# Designing a minibinder for a Myroides DUF3127 protein

The target is a DUF3127 domain-containing protein from Myroides.

Target sequence: MSRYVATVIRTFTNEQVYLEKGMRVEFVSFSPPWMDNGKVVQQAFMRVYGIDFSKGGGCSPAFIEVVEIK

Starting binder: SNAKTVVVINIDGKPEDLSEKVKKVVSAILSVVSEFRGTGKKVDVEIEVNGNEIQATIKADSRVVFVQLDADEMEEEDKEELVEFLKDFLA

Co-folded model of the target and the binder:
Amino acid sequence: MSRYVATVIRTFTNEQVYLEKGMRVEFVSFSPPWMDNGKVVQQAFMRVYGIDFSKGGGCSPAFIEVVEIK
Amino acid sequence: SNAKTVVVINIDGKPEDLSEKVKKVVSAILSVVSEFRGTGKKVDVEIEVNGNEIQATIKADSRVVFVQLDADEMEEEDKEELVEFLKDFLA
Repeated sequence: MSRYVATVIRTFTNEQVYLEKGMRVEFVSFSPPWMDNGKVVQQAFMRVYGIDFSKGGGCSPAFIEVVEIK
Repeated sequence: SNAKTVVVINIDGKPEDLSEKVKKVVSAILSVVSEFRGTGKKVDVEIEVNGNEIQATIKADSRVVFVQLDADEMEEEDKEELVEFLKDFLA
């Protein structure tokens, strides 16, 4: 089980998604962050910010940097 | 100050159909949270259970962490790690 911080490094905006540079979430997961199209990262942003990536996209390494912390 | 602990548990399906593994993990989370009741911190916990998947959002004052777990993949050591993490986060 590992602890992560996901930080938005590039703003991504469309009709469904507003992902602003500087947004961050802390999460704990057994799985690697980008496994299964980043399911845990998507869930973390939904639960903390209410962002739903399922229709608008944007949950990828191009916009979100994930760092494991001790 | 007031202890402001809020706990919300959402279960997809019937609570009686939850496995013992899921019940033990949820109980471990709640037990840790209850240890910090009355400490003056605002603690909000939302737990969503879907089969063996457990998603917990824990807010302590201005700090927030999201925890995603699969109870079927957790060993006793993993539950101990979770408890230790939560105690550190809530302290």

All structures and binding outcomes here are computed predictions, not experimental measurements.

## Lysine in place of Glu81

Glu81, in the binder's second helix, rests against the target's Met1. What happens with lysine in its place?

The variant is predicted to bind worse than the starting design. Lys81 only grazes Met1, and although the binder's Asp88 gains a salt bridge to the target's Arg3, its Gln68 leaves the target's Val40. A positive charge may be unwelcome near the target's amino terminus.

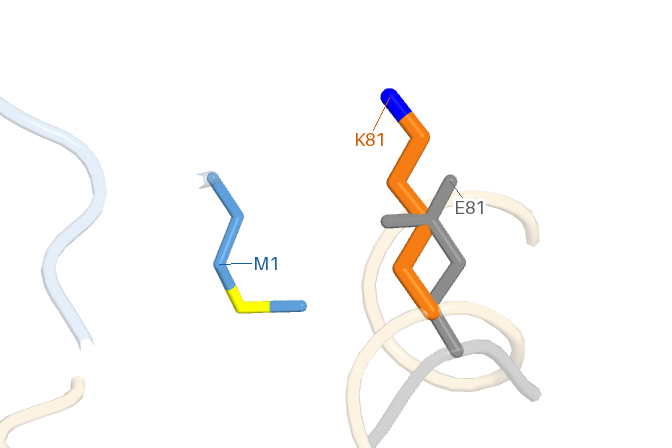
Lysine in place of Glu81 beside the target's Met1, with the old side chain gray, the new one orange and target residues blue. These views use one predicted model apiece and draw its polar contacts as dashes; some don't hold up in repeat predictions, and the text doesn't count them.

## Tyrosine in place of Thr57

On the binder's third strand, Thr57 just brushes the target's Arg47. Would a much larger tyrosine help?

Predicted binding gets worse. The ring does lie against the target's Arg47 and Val48, so the added contact does not explain the result.

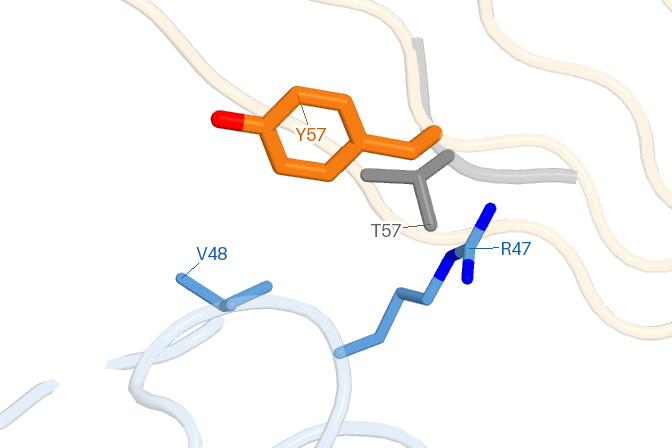
Tyrosine in place of Thr57, with the target's Arg47 and Val48.

## Tyrosine in place of Leu82

The binder's Leu82, in the second helix, also leans on the target's Met1. Can tyrosine do that job?

This variant is predicted to bind far worse, and it has no reliable position on the target. A bulky ring with a polar tip probably fits poorly where leucine sat.

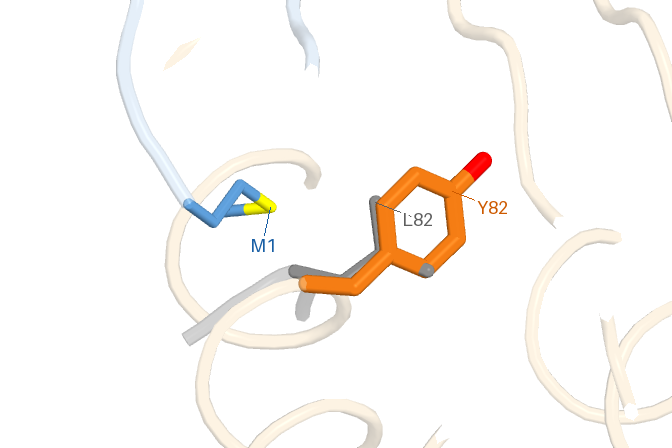
Tyrosine in place of Leu82, with the target's Met1.

## Methionine in place of Glu81

What if the binder's Glu81 gives way to methionine, an uncharged neighbour for the target's Met1?

The design is predicted to bind worse. Met81 keeps the contact, but the binder's Leu82 loses it, and new links from the binder's Gln55 and Asp88 to the target's Arg47 and Arg3 do not compensate. Since lysine also fared worse, the acidic group itself may matter.

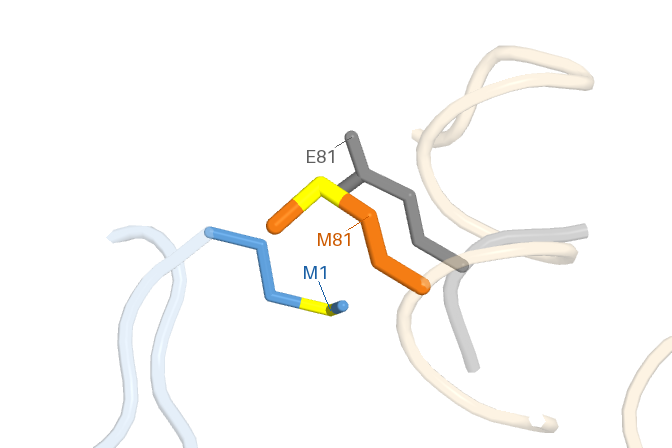
Methionine in place of Glu81, with the target's Met1.

## Valine in place of Arg63, glutamine in place of Glu73

Neither Arg63, on the binder's fourth strand, nor Glu73, in a binder loop, touches the target steadily. Can they become valine and glutamine?

Together, the mutations are predicted to make binding far worse, leaving the arrangement of the complex uncertain. The earlier contacts offer no explanation, and neither mutation can be singled out.

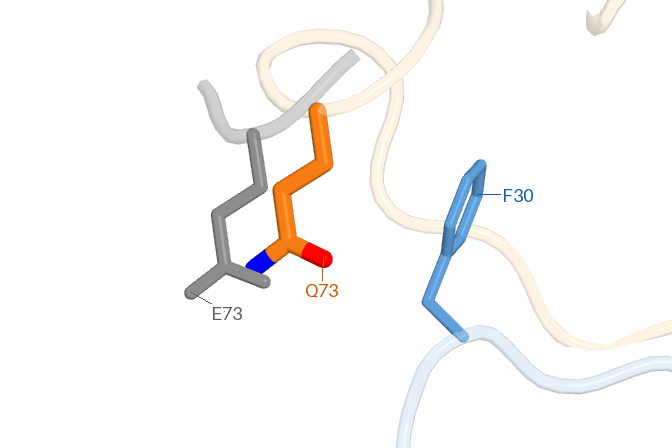
Glutamine in place of Glu73, with the target's Phe30.

## Leucine in place of Val65

The binder's fourth strand pairs with a target strand, and its Val65 sits against the target's Glu26 and Phe27. What does a slightly longer leucine do?

It is predicted to bind better, and this variant becomes the best design so far. Leu65 keeps the same partners. The binder's Gln55 now hydrogen-bonds to the target's Arg47, Arg63 forms a salt bridge with the target's Glu26, and Phe85 reaches the target's Ser2, while the binder's Glu53 loses its salt bridge to the target's Lys39. Leucine may seat the strand more snugly.

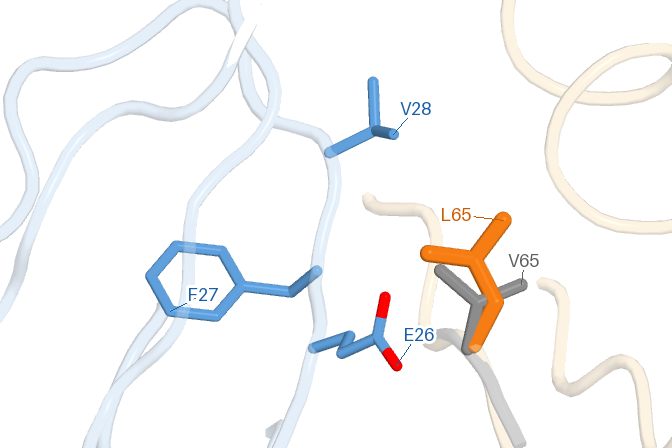
Leucine in place of Val65, with the target's Glu26, Phe27 and Val28.

## Methionine in place of Val67, leucine in place of Phe85

The binder's Val67, on the fourth strand, touches the target's Val28, while Phe85, in the second helix, covers the target's Met1, Ser2 and Val28. How do methionine and leucine fare in these respective spots?

The variant is predicted to bind worse than the best design so far. Both new residues touch Val28, and Leu85 trades Met1 and Ser2 for the target's Arg3. The binder's Gln68 loses its backbone hydrogen bond to Val28 and its contact with the target's Val40. The strand pairing may be disturbed, though either mutation could be responsible.

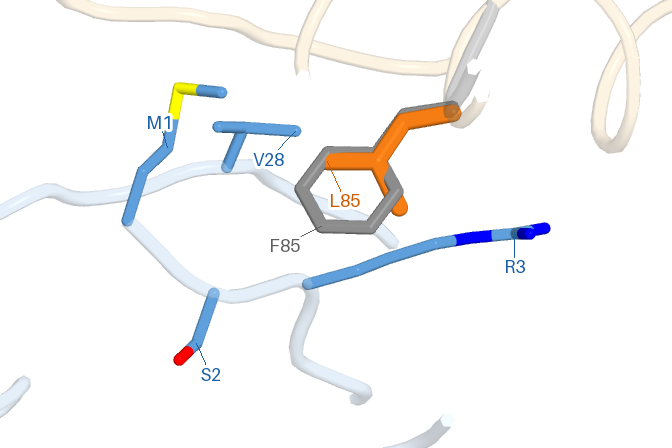
Leucine in place of Phe85, with the target's Met1, Ser2, Arg3 and Val28.

## Lysine in place of Phe89

Near the end of the binder's second helix, Phe89 only skims the target's Arg3 and Glu26. Would lysine suit these charged neighbours?

The prediction is for far worse binding, with no dependable docking arrangement. So light a contact hardly accounts for that. The ring may help hold the binder's helix against its own sheet.

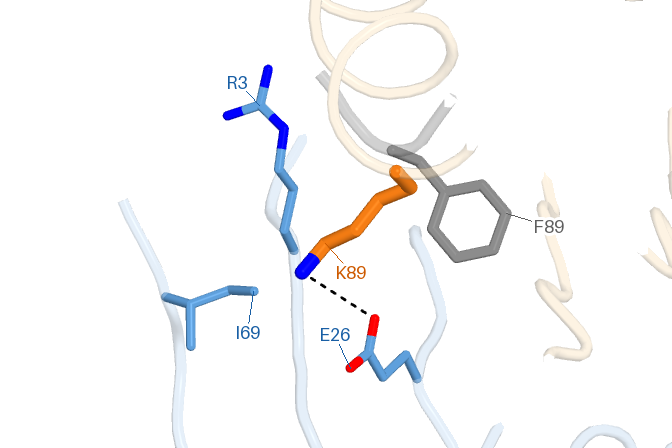
Lysine in place of Phe89, with the target's Arg3, Glu26 and Ile69.

## Isoleucine in place of Leu69, alanine in place of Leu82

The binder's Leu69, on the fourth strand, meets the target's Phe30, and its Leu82 meets the target's Met1. What if they become isoleucine and alanine, respectively?

The pair is predicted to bind far worse, and the binder cannot be placed with confidence. Reshaping one hydrophobic side chain while shortening another may loosen this end of the interface, but this variant cannot separate their effects.

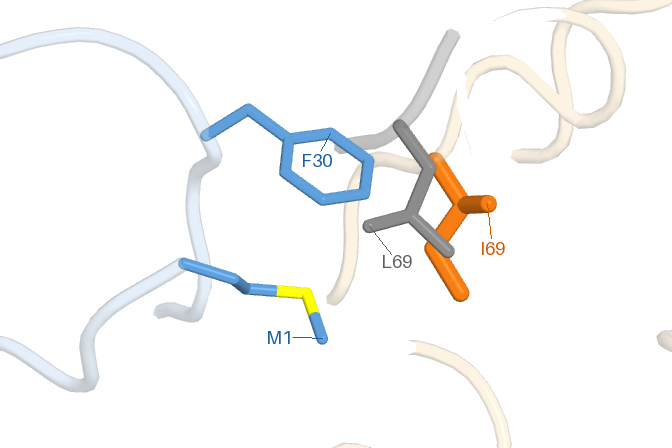
Isoleucine in place of Leu69, with the target's Met1 and Phe30.

## Isoleucine in place of Val64

Val64, on the binder's fourth strand, lies against the target's Val48. Does isoleucine's extra carbon make a difference?

Predicted binding is about the same, so valine stays. Ile64 touches the same residue, and the added bulk apparently earns nothing.

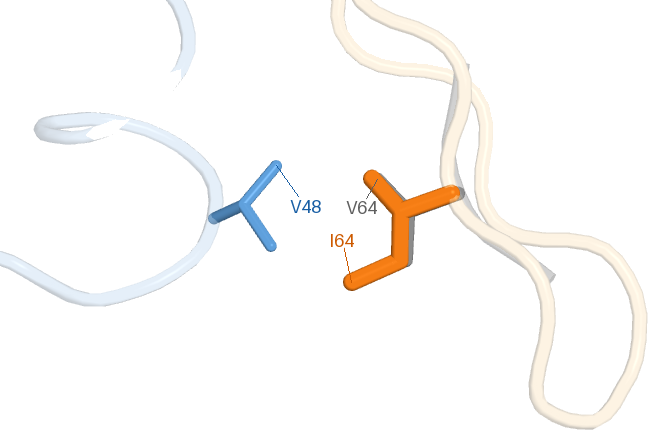
Isoleucine in place of Val64, with the target's Val48.

## Proline in place of Asp78

Early in the binder's second helix, Asp78 contacts the target's Phe30. What does proline do here?

The variant is predicted to bind about as well and is not kept. Pro78 still meets Phe30, now joined by the binder's Glu73, while the binder's Glu81 slips off the target's Met1. Proline is often tolerated near the start of a helix, and this contact seems not to need a charge.

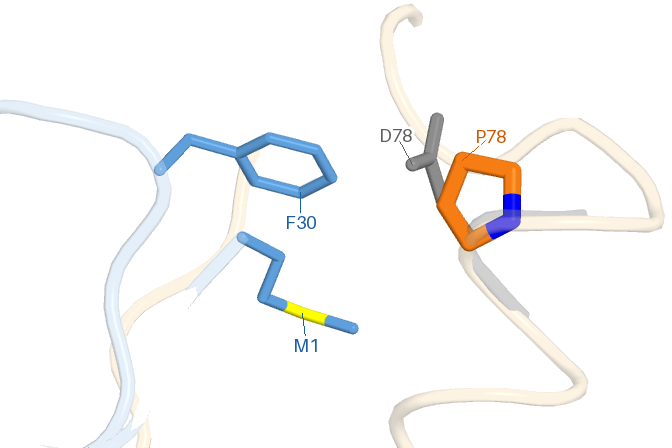
Proline in place of Asp78, with the target's Met1 and Phe30.

## Isoleucine in place of Phe85

How does isoleucine compare with the binder's Phe85, whose ring spans the target's Met1, Ser2 and Val28?

There is little change in predicted binding, and phenylalanine remains. Ile85 touches the target's Arg3 and Val28, as leucine did, so an aromatic ring seems optional. That casts some suspicion on Met67 in the earlier pair, although leucine at 85 was never tried alone.

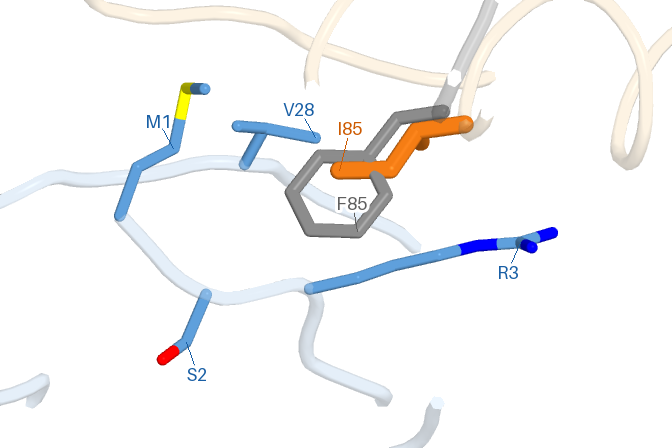
Isoleucine in place of Phe85, with the target's Met1, Ser2, Arg3 and Val28.

## Alanine in place of Leu82

What does alanine do on its own in place of the binder's Leu82, next to the target's Met1?

This design is predicted to bind worse. Ala82 still reaches Met1, but the binder's Arg63 loses its salt bridge to the target's Glu26. A methyl group probably underfills the space. The drop was larger with Ile69 present, suggesting that mutation carried a cost too.

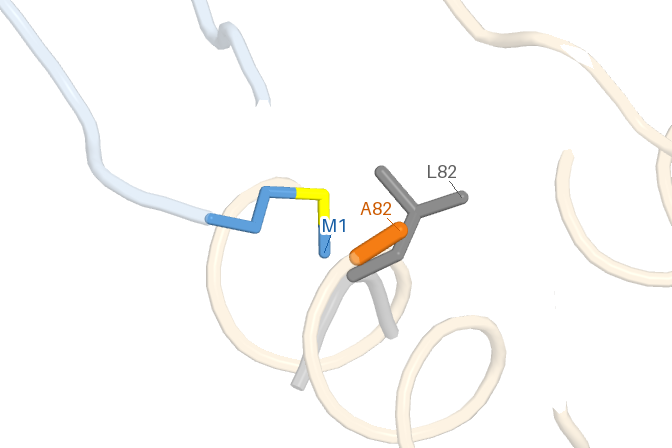
Alanine in place of Leu82, with the target's Met1.

## Glutamine in place of Leu82

Glutamine is close to leucine in size, but polar. Can it replace the binder's Leu82 against the target's Met1?

It is predicted to bind far worse. Gln82 hardly reaches Met1, and the binder's Gln68 and Leu69 come away from the target's Val40 and Phe30. Taken with tyrosine and alanine, this suggests a site that needs a medium-sized, nonpolar side chain.

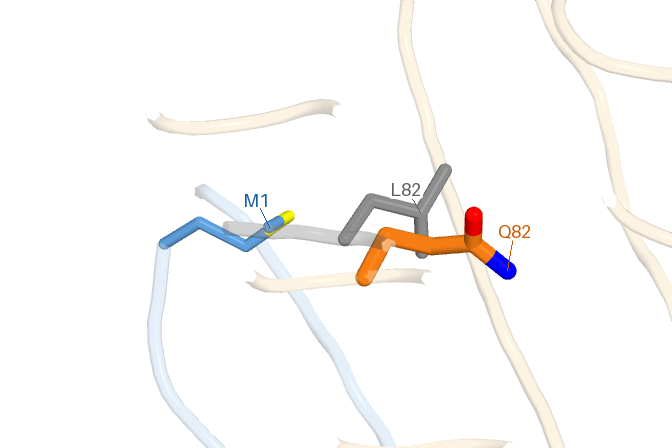
Glutamine in place of Leu82, with the target's Met1.

## Glycine in place of Leu65, methionine in place of Leu69

On the binder's fourth strand, Leu65 contacts the target's Glu26 and Phe27, and Leu69 contacts its Phe30. What follows from glycine at 65 and methionine at 69?

Binding is predicted to be far worse, with no well-defined complex. Glycine removes a side chain and tends to destabilize strands, which makes it a plausible cause, but methionine may contribute.

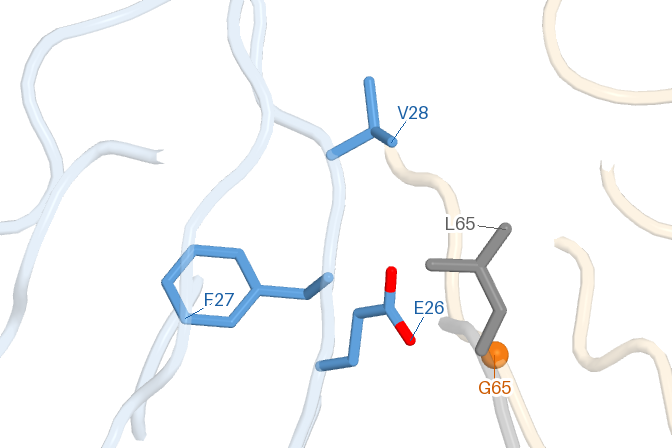
Glycine in place of Leu65, with the target's Glu26, Phe27 and Val28.

## Proline in place of Gln68

Gln68, on the same binder strand, makes a backbone hydrogen bond with the target's Val28 and touches its Val40. What happens with proline, which has no backbone amide hydrogen?

The variant is predicted to bind better and becomes the best design so far. Yet the hydrogen bond is gone, Pro68 only brushes the target's Val28, Val40 and Gln43, and the binder's Phe85 leaves Val28. The contacts do not explain the gain. Perhaps proline fixes the backbone in a useful shape.

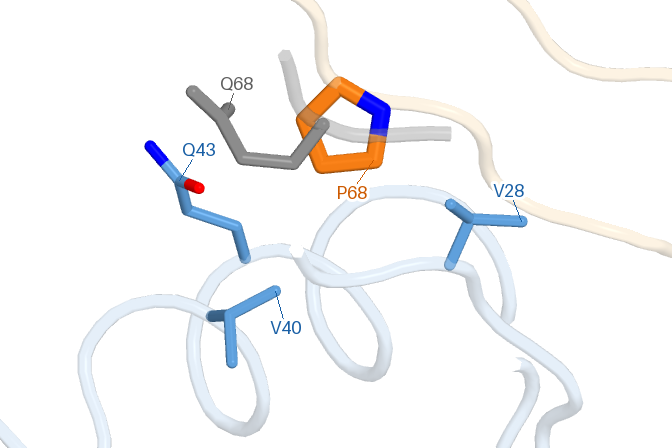
Proline in place of Gln68, with the target's Val28, Val40 and Gln43.

## Arginine in place of Lys59, alanine in place of Val64

Lys59, on the binder's third strand, has no lasting target contact, while the binder's Val64 touches the target's Val48. What do arginine at 59 and alanine at 64 do together?

This variant is predicted to bind far better, and both mutations are carried forward. Arg59 hydrogen-bonds to the backbone of the target's Arg47 and Val48 and lies against Val48. Ala64 retains its Val48 contact and adds a backbone hydrogen bond with the target's Glu26, though the binder's Met74 leaves the target's Phe30. Arginine may cap the end of the target's helix while alanine lets the strands draw closer, but neither was tested alone.

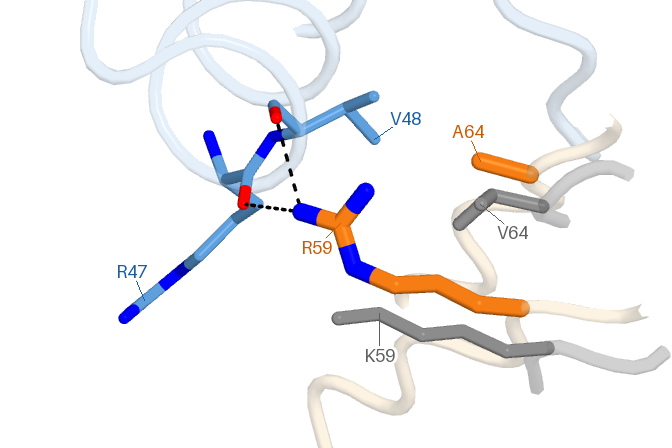
Arginine in place of Lys59 and alanine in place of Val64, with the target's Arg47 and Val48.

## Glutamate in place of Gln55

Gln55, on the binder's third strand, hydrogen-bonds to the target's Arg47. Would a negatively charged glutamate add anything?

The two designs are predicted to bind about equally well, so glutamine stays. Glu55 does form a salt bridge with Arg47, but the binder's Glu48 already offers that arginine a charged partner, which may limit the benefit.

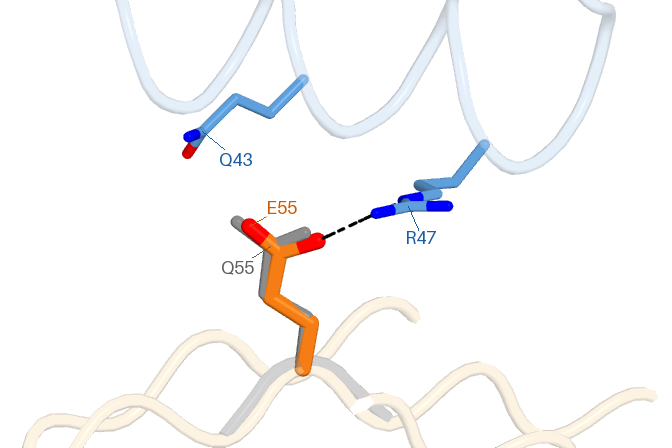
Glutamate in place of Gln55, with the target's Gln43 and Arg47.

## Leucine in place of Phe66

Phe66, on the binder's fourth strand, makes backbone hydrogen bonds with the target's Glu26 and Val28, and its ring nestles among the target's Phe27, Gln43, Ala44 and Arg47. Is leucine enough here?

With leucine, the design is predicted to bind worse. The backbone bonds and helix contacts survive, and the binder's Glu46 gains a salt bridge to Arg47, but Leu66 misses Phe27 and the binder's Leu69 leaves the target's Phe30. The larger ring probably fills the gap between the target's strand and helix more completely.

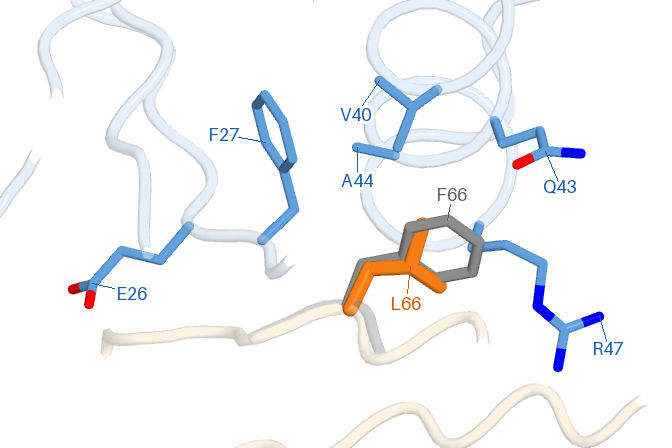
Leucine in place of Phe66, with the target's Glu26, Phe27, Val40, Gln43, Ala44 and Arg47.

## What this target wants from a binder

The best design overall has arginine in place of Lys59, alanine in place of Val64, leucine in place of Val65 and proline in place of Gln68. It is predicted to bind far better than the starting design, with a confidently modelled interface.

Final binder: SNAKTVVVINIDGKPEDLSEKVKKVVSAILSVVSEFRGTGKKVDVEIEVNGNEIQATIRADSRALFVPLDADEMEEEDKEELVEFLKDFLA

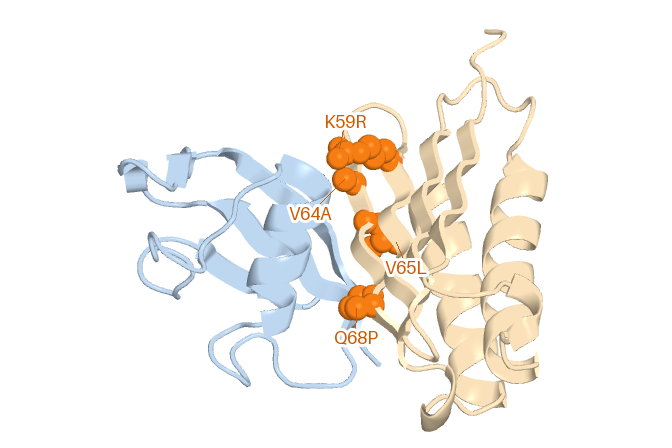
The final complex, with the target pale blue, the binder pale orange and the side chains that differ from the start as orange spheres.

The predictions favor a binder strand that pairs, through the backbone at positions 64 and 66, with the target's Glu26 and Val28. Its side chains are nonpolar: leucine at 65, phenylalanine at 66 reaching the target's Phe27 and helix, valine at 67 against the target's Val28, and leucine at 69 against its Phe30. Proline is favored at 68, for unclear reasons.

At the target's Arg47 and Val48, the favored combination is arginine at binder position 59 with alanine at 64. The binder's Glu48 and either glutamine or glutamate at 55 engage the Arg47 side chain, while the binder's Arg63 pairs with the target's Glu26.

Around the target's amino terminus, the predictions favor a binder helix with glutamate at 81, which in the final design hydrogen-bonds to the Met1 backbone, leucine at 82, phenylalanine or isoleucine at 85, and phenylalanine at 89.

They argue against lysine or methionine at binder position 81, a tiny, bulky or polar residue at 82, lysine at 89, tyrosine at 57 and leucine at 66. Glycine at 65 and substitutions at 63, 67, 69 and 73 call for caution, although they were tried only in pairs.